Reading a Minibinder Interface, One Round at a Time

The starting design is a helical minibinder of 93 residues, and the modelling cannot place it on its target with any confidence. That target is a polymerase beta nucleotidyltransferase domain-containing protein from Vulcanisaeta, possibly just one domain of it. All structures and outcomes here are computed, not measured.

Target sequence: MAFNEGYVYHSMSREERESLISRIRGILREYGVSLGIVFGSFVDLDEFRDIDIAVYGRGIDLNRVLSLGARLEEVLGIPVDVVSLMDVDPEFRLSILERGIVILEDVDGLYEALVSEALDELYLVRHEEDLVQ

Starting design: GLEAEMKKLQEELKVLQKKHSQQVAVLEAKKKADAESNAALDLAVEEAEAEFVKEKHKAEAKKLRFEVFELLKAVLRVAKKIYVVNKKIEALQ

Co-folded model of the target and the binder:
């Protein structure tokens, strides 16, 4: 089996990562994103192949998510996976909120509100299972 | 020419749509398995089983949730390609 010959791995300095984040932030703002979070290997590892971004905002439907991902890939030249934060299971949503880098928050307290909502949702799921639905 | 490019894009769209449908079917099957695994975890807790069995069920549920998330990303990746192909077709018309 060929060794990852079709994949490009990136290693960036802190300054290069900050420049990349600044470009992402600008595009997220143009799309009306209220909270933007970069997560995954870009945050966790010294090298990454793609960029994972979670977004939240009024009017961020599937078409907007797909358009945003396509735009980011076009501008950055790097594969980008965009997910709507509210489409993610509350356990992983909380992980993204806690471990990711918040790169855009246009409303004070939005981050904390979404953490609280994810915790509440996770609590309800566990307690509904205990009630044996 | 433009006609050949249009036909090429239409064939690509057809292939991507088939892949998308297959991915969605797999995603839904795994979501159902995840829901069933959560129900099995609840039953194990009710039966007051040993801590080892409880931890095994938790680990299995966690693995399945990770698989569902990774598949969601893969489905969205293909949907994004479909979106791009559709936009290219619109630009030619």
């Amino acid at each position: 089996m060929a060794f990852n010959e079709g994949y490009v791995y990136h290693s960036m300095s802190r300054e290069e990562r900050e420049s990349l984040i600044s470009r992402i932030r600008g595009i997220l703002r143009e799309y009306g994103v209220s909270l933007g979070i970069v997560f995954g290997s870009f945050v966790d590892l010294d090298e990454f192949r793609d960029i994972d971004i979670a977004v939240y905002g009024r009017g961020i439907d599937l078409n907007r998510v797909l358009s945003l991902g396509a735009r980011l890939e076009e501008v950055l030249g790097i594969p980008v996976d965009v997910v709507s934060l509210m489409d993610v299971d509350p356990e992983f949503r909380l992980s993204i909120l806690e471990r990711g880098i918040v790169i855009l928050e246009d409303v004070d307290g939005l981050y904390e509100a979404l953490v609280s909502e994810a915790l509440d949702e996770l609590y309800l799921v566990r307690h509904e299972e205990d009630l044996v639905q | 020419g433009l006609e050949a490019e249009m036909k090429k894009l239409q064939e690509e769209l057809k292939v991507l749509q088939k892949k998308h449908s297959q991915q969605v079917a797999v995603l839904e099957a795994k979501k159902k398995a995840d829901a069933e695994s959560n129900a099995a975890l609840d039953l194990a807790v009710e039966e007051a089983e040993a801590e080892f069995v409880k931890e095994k069920h938790k680990a299995e549920a966690k693995k399945l949730r990770f698989e569902v998330f990774e598949l969601l990303k893969a489905v969205l990746r293909v949907a994004k390609k479909i979106y791009v192909v559709n936009k290219k077709i619109e630009a030619l018309q």

Each round makes its swaps on the template, the best design so far, and is compared with it. Swaps always refer to binder residues.

Is the R65S variant better, worse or the same as the template at binding the target? Prediction: About the same. Neither arginine nor serine at this second-helix position yields a reliable pose, so there are no contacts to compare. The template stays.

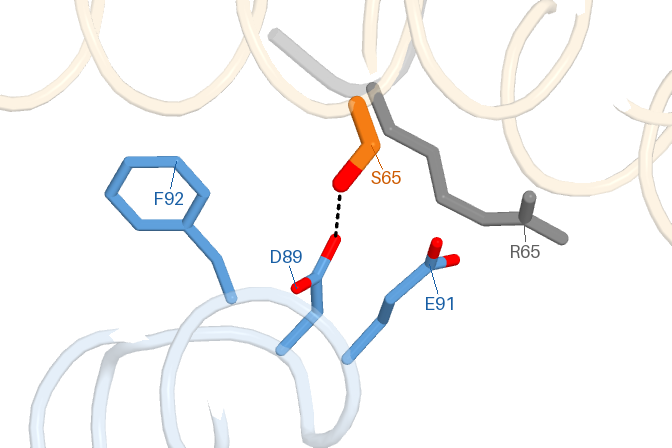
R65S near target D89, E91 and F92, with the old side chain gray, the new one orange and target residues blue. In every panel, a dashed line is a polar contact in that particular model; some don't hold up in repeat predictions, and the text doesn't count them.

Does D42G improve the fit with the target? Prediction: Yes, binding improves greatly. The binder now settles into a pose, although G42, in the first helix, makes no lasting target contact. Removing a negative charge may help against this acidic surface, but the contacts do not establish why. D42G enters the template.

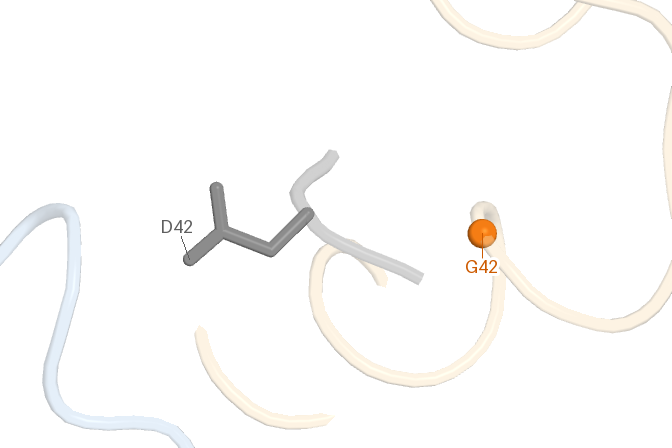
D42G, with the old binder laid onto the new pose and no target residue close enough to draw.

If we introduce K73N, does binding go down? Prediction: Yes, it drops. The second-helix lysine forms a salt bridge with target D52 and rests against D81. Asparagine, shorter and neutral, only grazes these residues and V83. This acidic patch appears to need reach and positive charge, and a new contact between binder F66 and target F92 does not compensate.

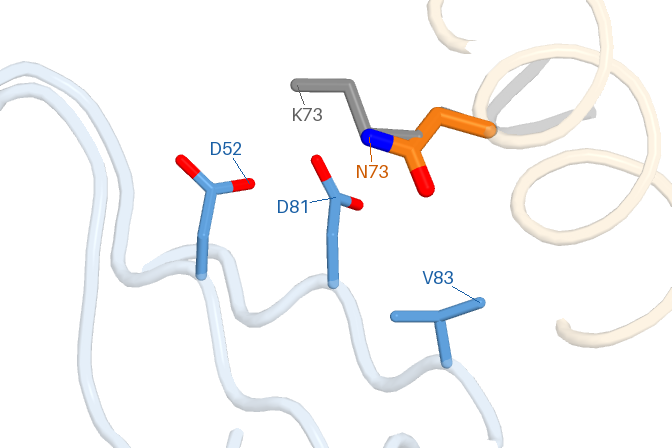
K73N beside target D52, D81 and V83.

Does D34Y reduce binding? Prediction: No, binding roughly holds. The first-helix aspartate has no stable contact, whereas tyrosine lies against target D89 and hydrogen-bonds to it. The pose shifts and binder V45 meets target E129, but binder K31 loses its salt bridge to D89. Gains and losses may cancel, and the swap is not kept.

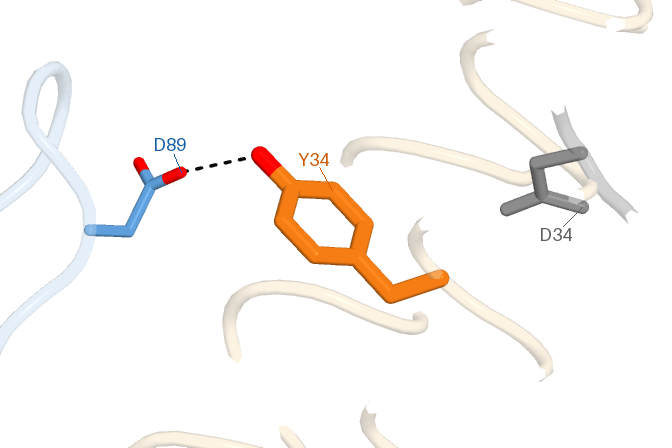
D34Y beside target D89, with the old binder laid onto the new pose.

With R65W, does the binder hold the target any differently? Prediction: Not really; much as before. Arginine lies against target D89 and E91 and forms salt bridges with both. Tryptophan still touches both and hydrogen-bonds to E91, while binder N38 gains a hydrogen bond to target E129. Positive charge seems dispensable at 65. The template is unchanged.

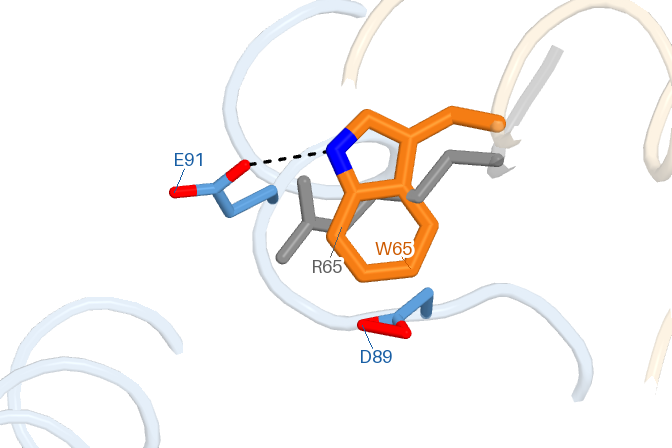
R65W beside target D89 and E91.

Is R77L better, worse or the same for binding? Prediction: Far worse. R77, in the second helix, presses against target D81 and forms a salt bridge with it. Leucine makes no stable contact, and binder K31 loses its bridge to target D89. A hydrophobic side chain likely has little to offer this charged spot.

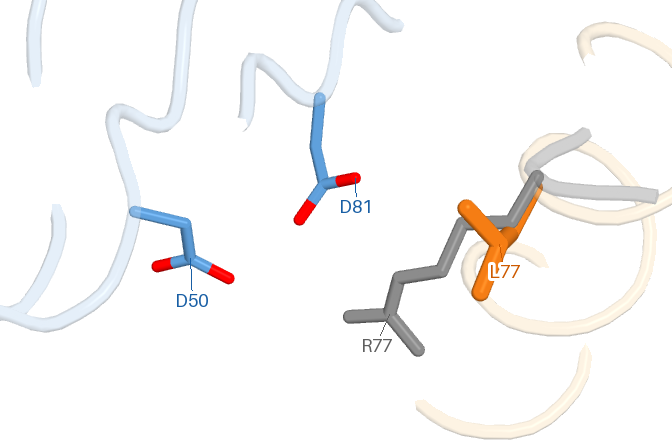
R77L near target D50 and D81.

Does Y83Q improve complementarity at the interface? Prediction: No, binding worsens sharply. The second-helix tyrosine covers L66, S67 and A70 on a target helix and hydrogen-bonds to S67. Glutamine keeps that bond and the L66 contact, adding backbone hydrogen bonds to N63 and S67, but no longer packs against S67 or A70. The binder's K31 bridge and R65's packing against target E91 also go. Extra hydrogen bonds apparently cannot replace the broad ring.

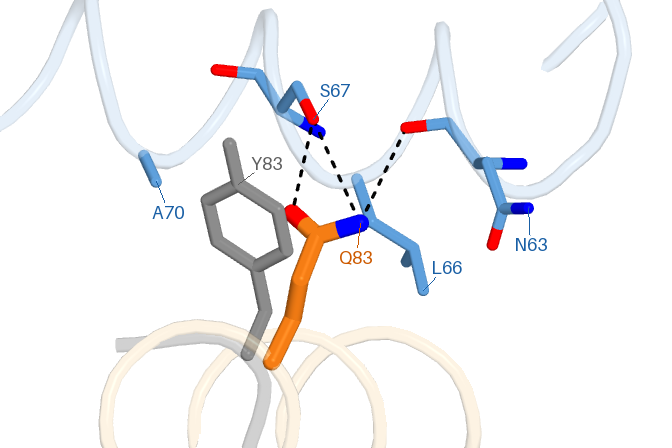
Y83Q beside target N63, L66, S67 and A70.

If we introduce K32Q+R77N, does binding fall? Prediction: Yes, it falls. Position 32, in the first helix, has no stable target contact with either side chain. N77 merely brushes target D81, where arginine makes a salt bridge. That loss is the likelier cause, though the swaps are not tested separately.

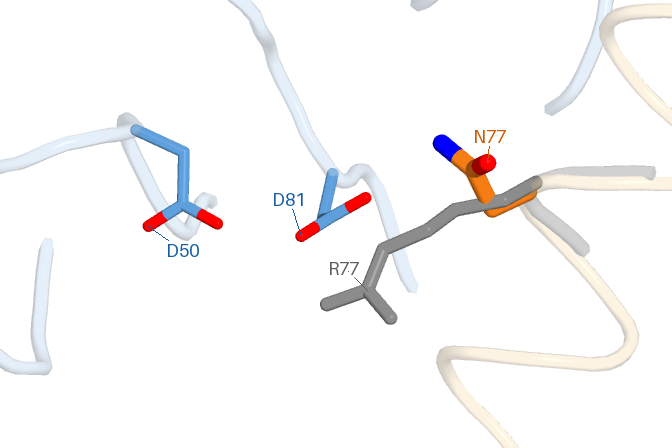
R77N near target D50 and D81.

Does V84M weaken binding? Prediction: Yes, it weakens it. The second-helix valine scarcely reaches target A70, and methionine packs against it, but neighboring binder Y83 loses its hydrogen bond to target S67. The longer side chain may disturb the tyrosine's seating.

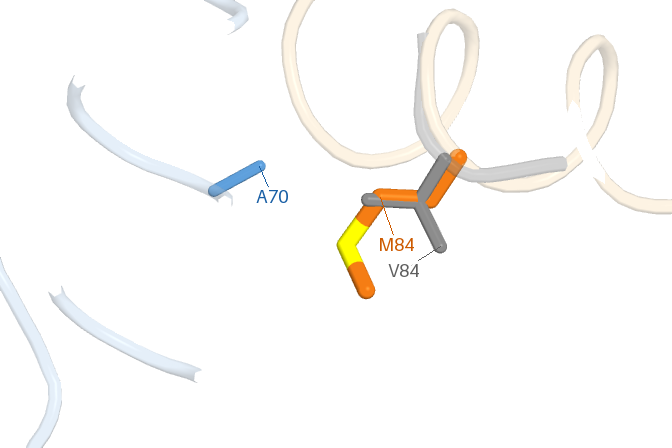
V84M beside target A70.

Does R77Y change the binder's grip? Prediction: Yes, it loses much of its hold. Tyrosine rests on target F3 instead of D81, and the salt bridges from binder positions 77 and 31 both vanish. As with leucine, bulk seems a poor substitute for charge.

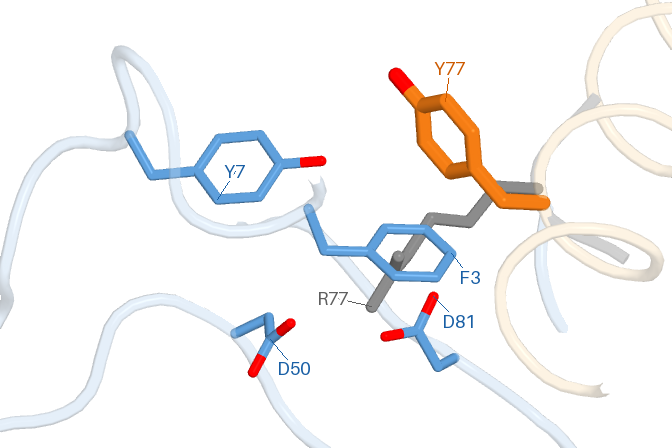
R77Y among target F3, Y7, D50 and D81.

How does R65T+K80F compare with the template? Prediction: Far worse. The binder no longer has a reliable pose. In the template, R65 bridges to target D89 and E91. K80, also in the second helix, lies along target G69, A70 and E73, forms a salt bridge with E73 and hydrogen-bonds to the V80 backbone. Phenylalanine can make neither polar interaction, and position 65 tolerates tryptophan, so K80F is the stronger suspect, though it is not isolated.

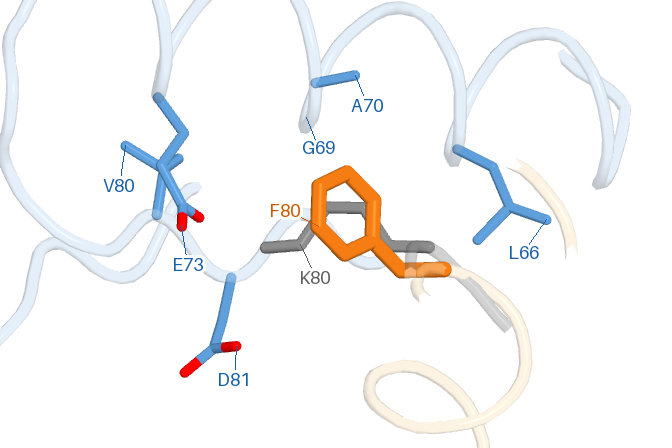
K80F among target L66, G69, A70, E73, V80 and D81.

Does L72I improve the fit? Prediction: No, binding worsens. The second-helix leucine only skims target D87, and isoleucine has no stable contact. Elsewhere, binder K31 loses its bridge to target D89, R65 its packing on D89, and F69 its packing on target V83. Branching close to the backbone may subtly alter how the helix sits.

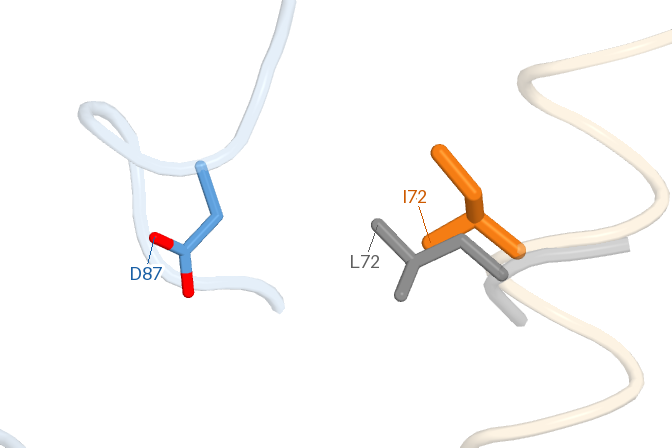
L72I near target D87.

If we introduce L76M, does binding go down? Prediction: Yes, it drops steeply. The second-helix leucine sits on V83 in a target strand, while methionine reaches to L62 instead. The pose shifts, parting binder F69 from V83, loosening K73's packing against target D81 and breaking the K31 bridge. Both side chains are hydrophobic, so shape probably decides this one.

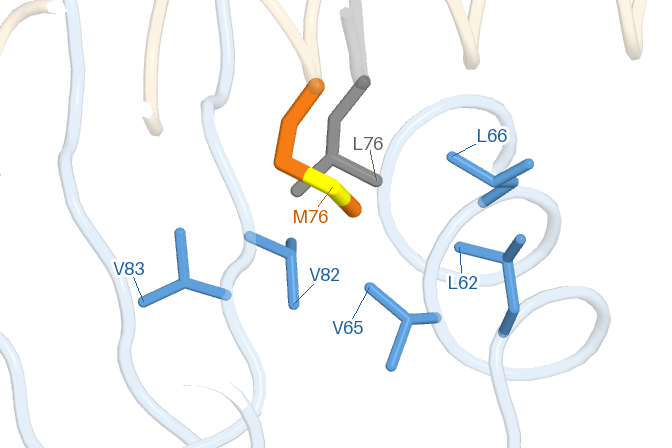
L76M among target L62, V65, L66, V82 and V83.

Does R77S reduce binding? Prediction: Yes, it reduces it. Serine hardly reaches target D81 and cannot form a salt bridge. New contacts from binder N38 to target E129 and binder A39 to target V132 do not make up the difference. Every neutral replacement tried at 77 fares worse, which points to the charge.

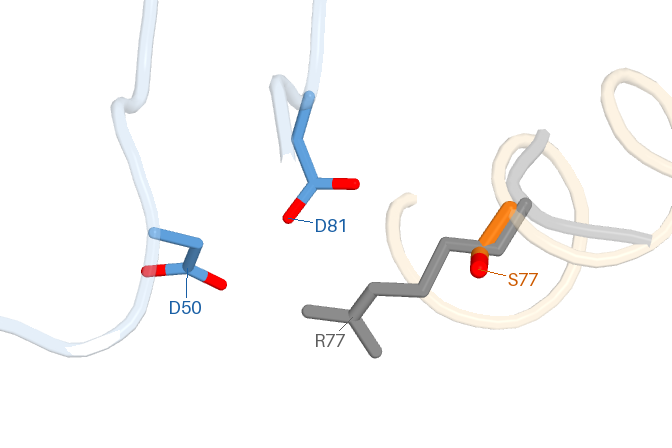
R77S near target D50 and D81.

With L27V, does the binder hold on any differently? Prediction: Yes, its hold weakens. The first-helix leucine just brushes target D89, and valine loses even that. Binder F66 gains contact with target F92, but the K31 bridge goes, as does R65's packing against D89 and E91. Leucine may help position its neighbors at this target loop.

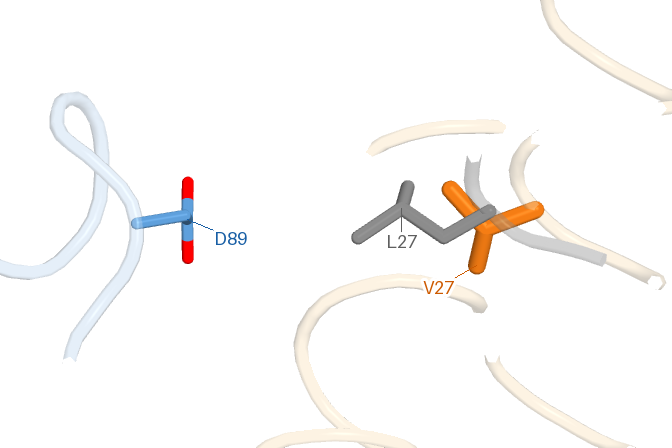
L27V near target D89.

On the current template, is R65S better, worse or the same? Prediction: Better. Serine gives up arginine's salt bridges but hydrogen-bonds to target D89 and the F92 backbone, and still touches E91. Binder L27, K62 and F66 now pack against target D89, E91 and F92, respectively. The small side chain plausibly lets the surfaces draw closer, a benefit that does not show in the first round, without D42G or a settled pose. R65S joins the template.

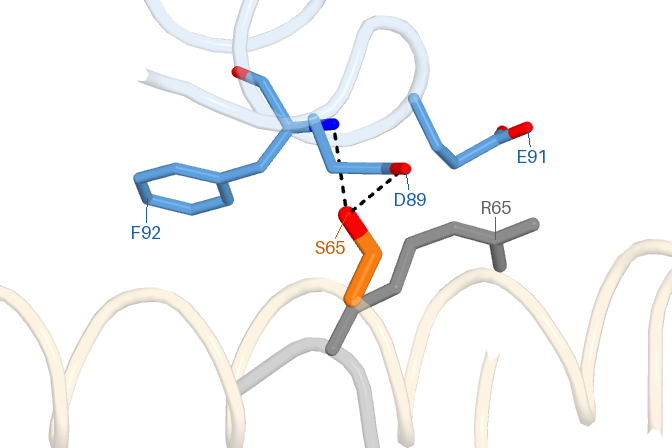
R65S beside target D89, E91 and F92.

Does D34Y+V78T improve complementarity? Prediction: Yes, binding improves. Where aspartate has no stable contact, Y34 lies against target D89 and hydrogen-bonds to both D89 and E91. Position 78, in the second helix, makes no lasting contact either way. Binder L41 gains target R126, and binder E28 no longer sits close to the like-charged D89, though L27 and K31 lose their D89 contacts. Tyrosine is the visible contributor, but alone it changes little on the earlier template, so neither swap can take sole credit. Both are kept.

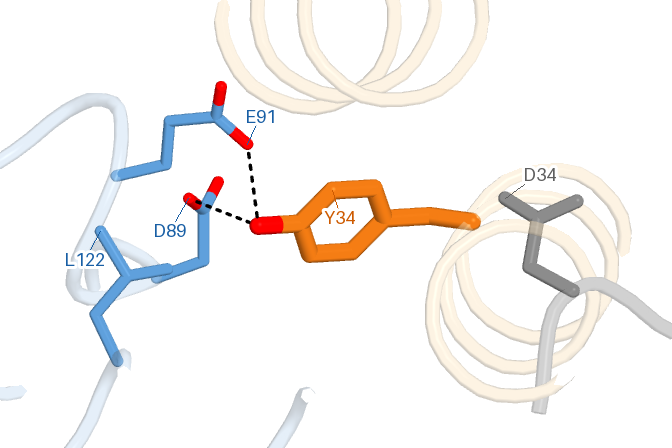
D34Y near target D89, E91 and L122, with the old binder laid onto the new pose.

If we introduce Y34H, does binding go down? Prediction: No, it holds about steady. Histidine still rests on target D89 but loses both hydrogen bonds. Binder S65 stops packing against target E91, and binder E46 comes near the like-charged target E129. The contacts do not explain why these losses cost so little. The template keeps Y34.

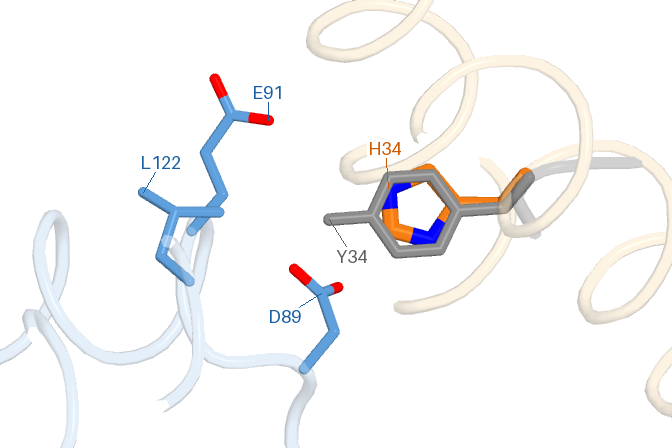
Y34H near target D89, E91 and L122.

The best design overall carries D34Y+D42G+R65S+V78T. It has a confidently modelled interface and is predicted to bind far better than the start.

Final design: GLEAEMKKLQEELKVLQKKHSQQVAVLEAKKKAYAESNAALGLAVEEAEAEFVKEKHKAEAKKLSFEVFELLKAVLRTAKKIYVVNKKIEALQ

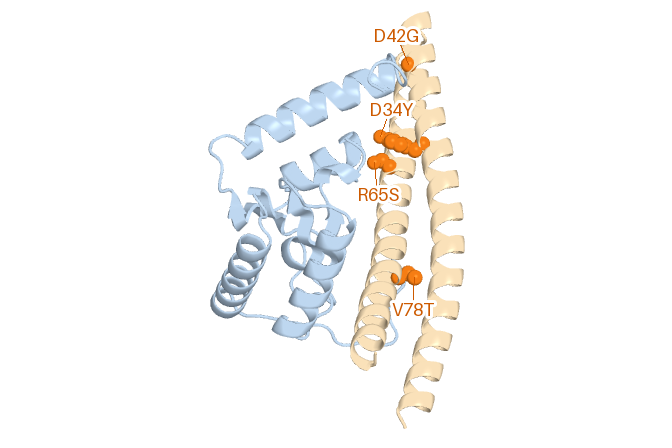
The final complex, with the target pale blue, the binder pale orange and side chains that differ from the start as orange spheres.

The predictions favor a binder whose second helix offers long, positive side chains to the target's acidic residues: K73 to D52, R77 to D50 and D81, and probably K80 to E73. They also favor well-fitted packing, with binder L76 on target V83 and the ring of binder Y83 across target L66, S67 and A70. Binder F66 and F69 add aromatic contact around target F92, though neither is varied.

Beside target D89 and E91, the predictions favor a small hydrogen-bonding serine at binder position 65 and accept either tyrosine or histidine at 34. Glycine is strongly preferred to aspartate at 42. They argue against neutralizing 73 or 77, removing the ring at 83, and assuming that one hydrophobic residue can stand in for another at 27, 72, 76 or 84, even where the original hardly meets the target.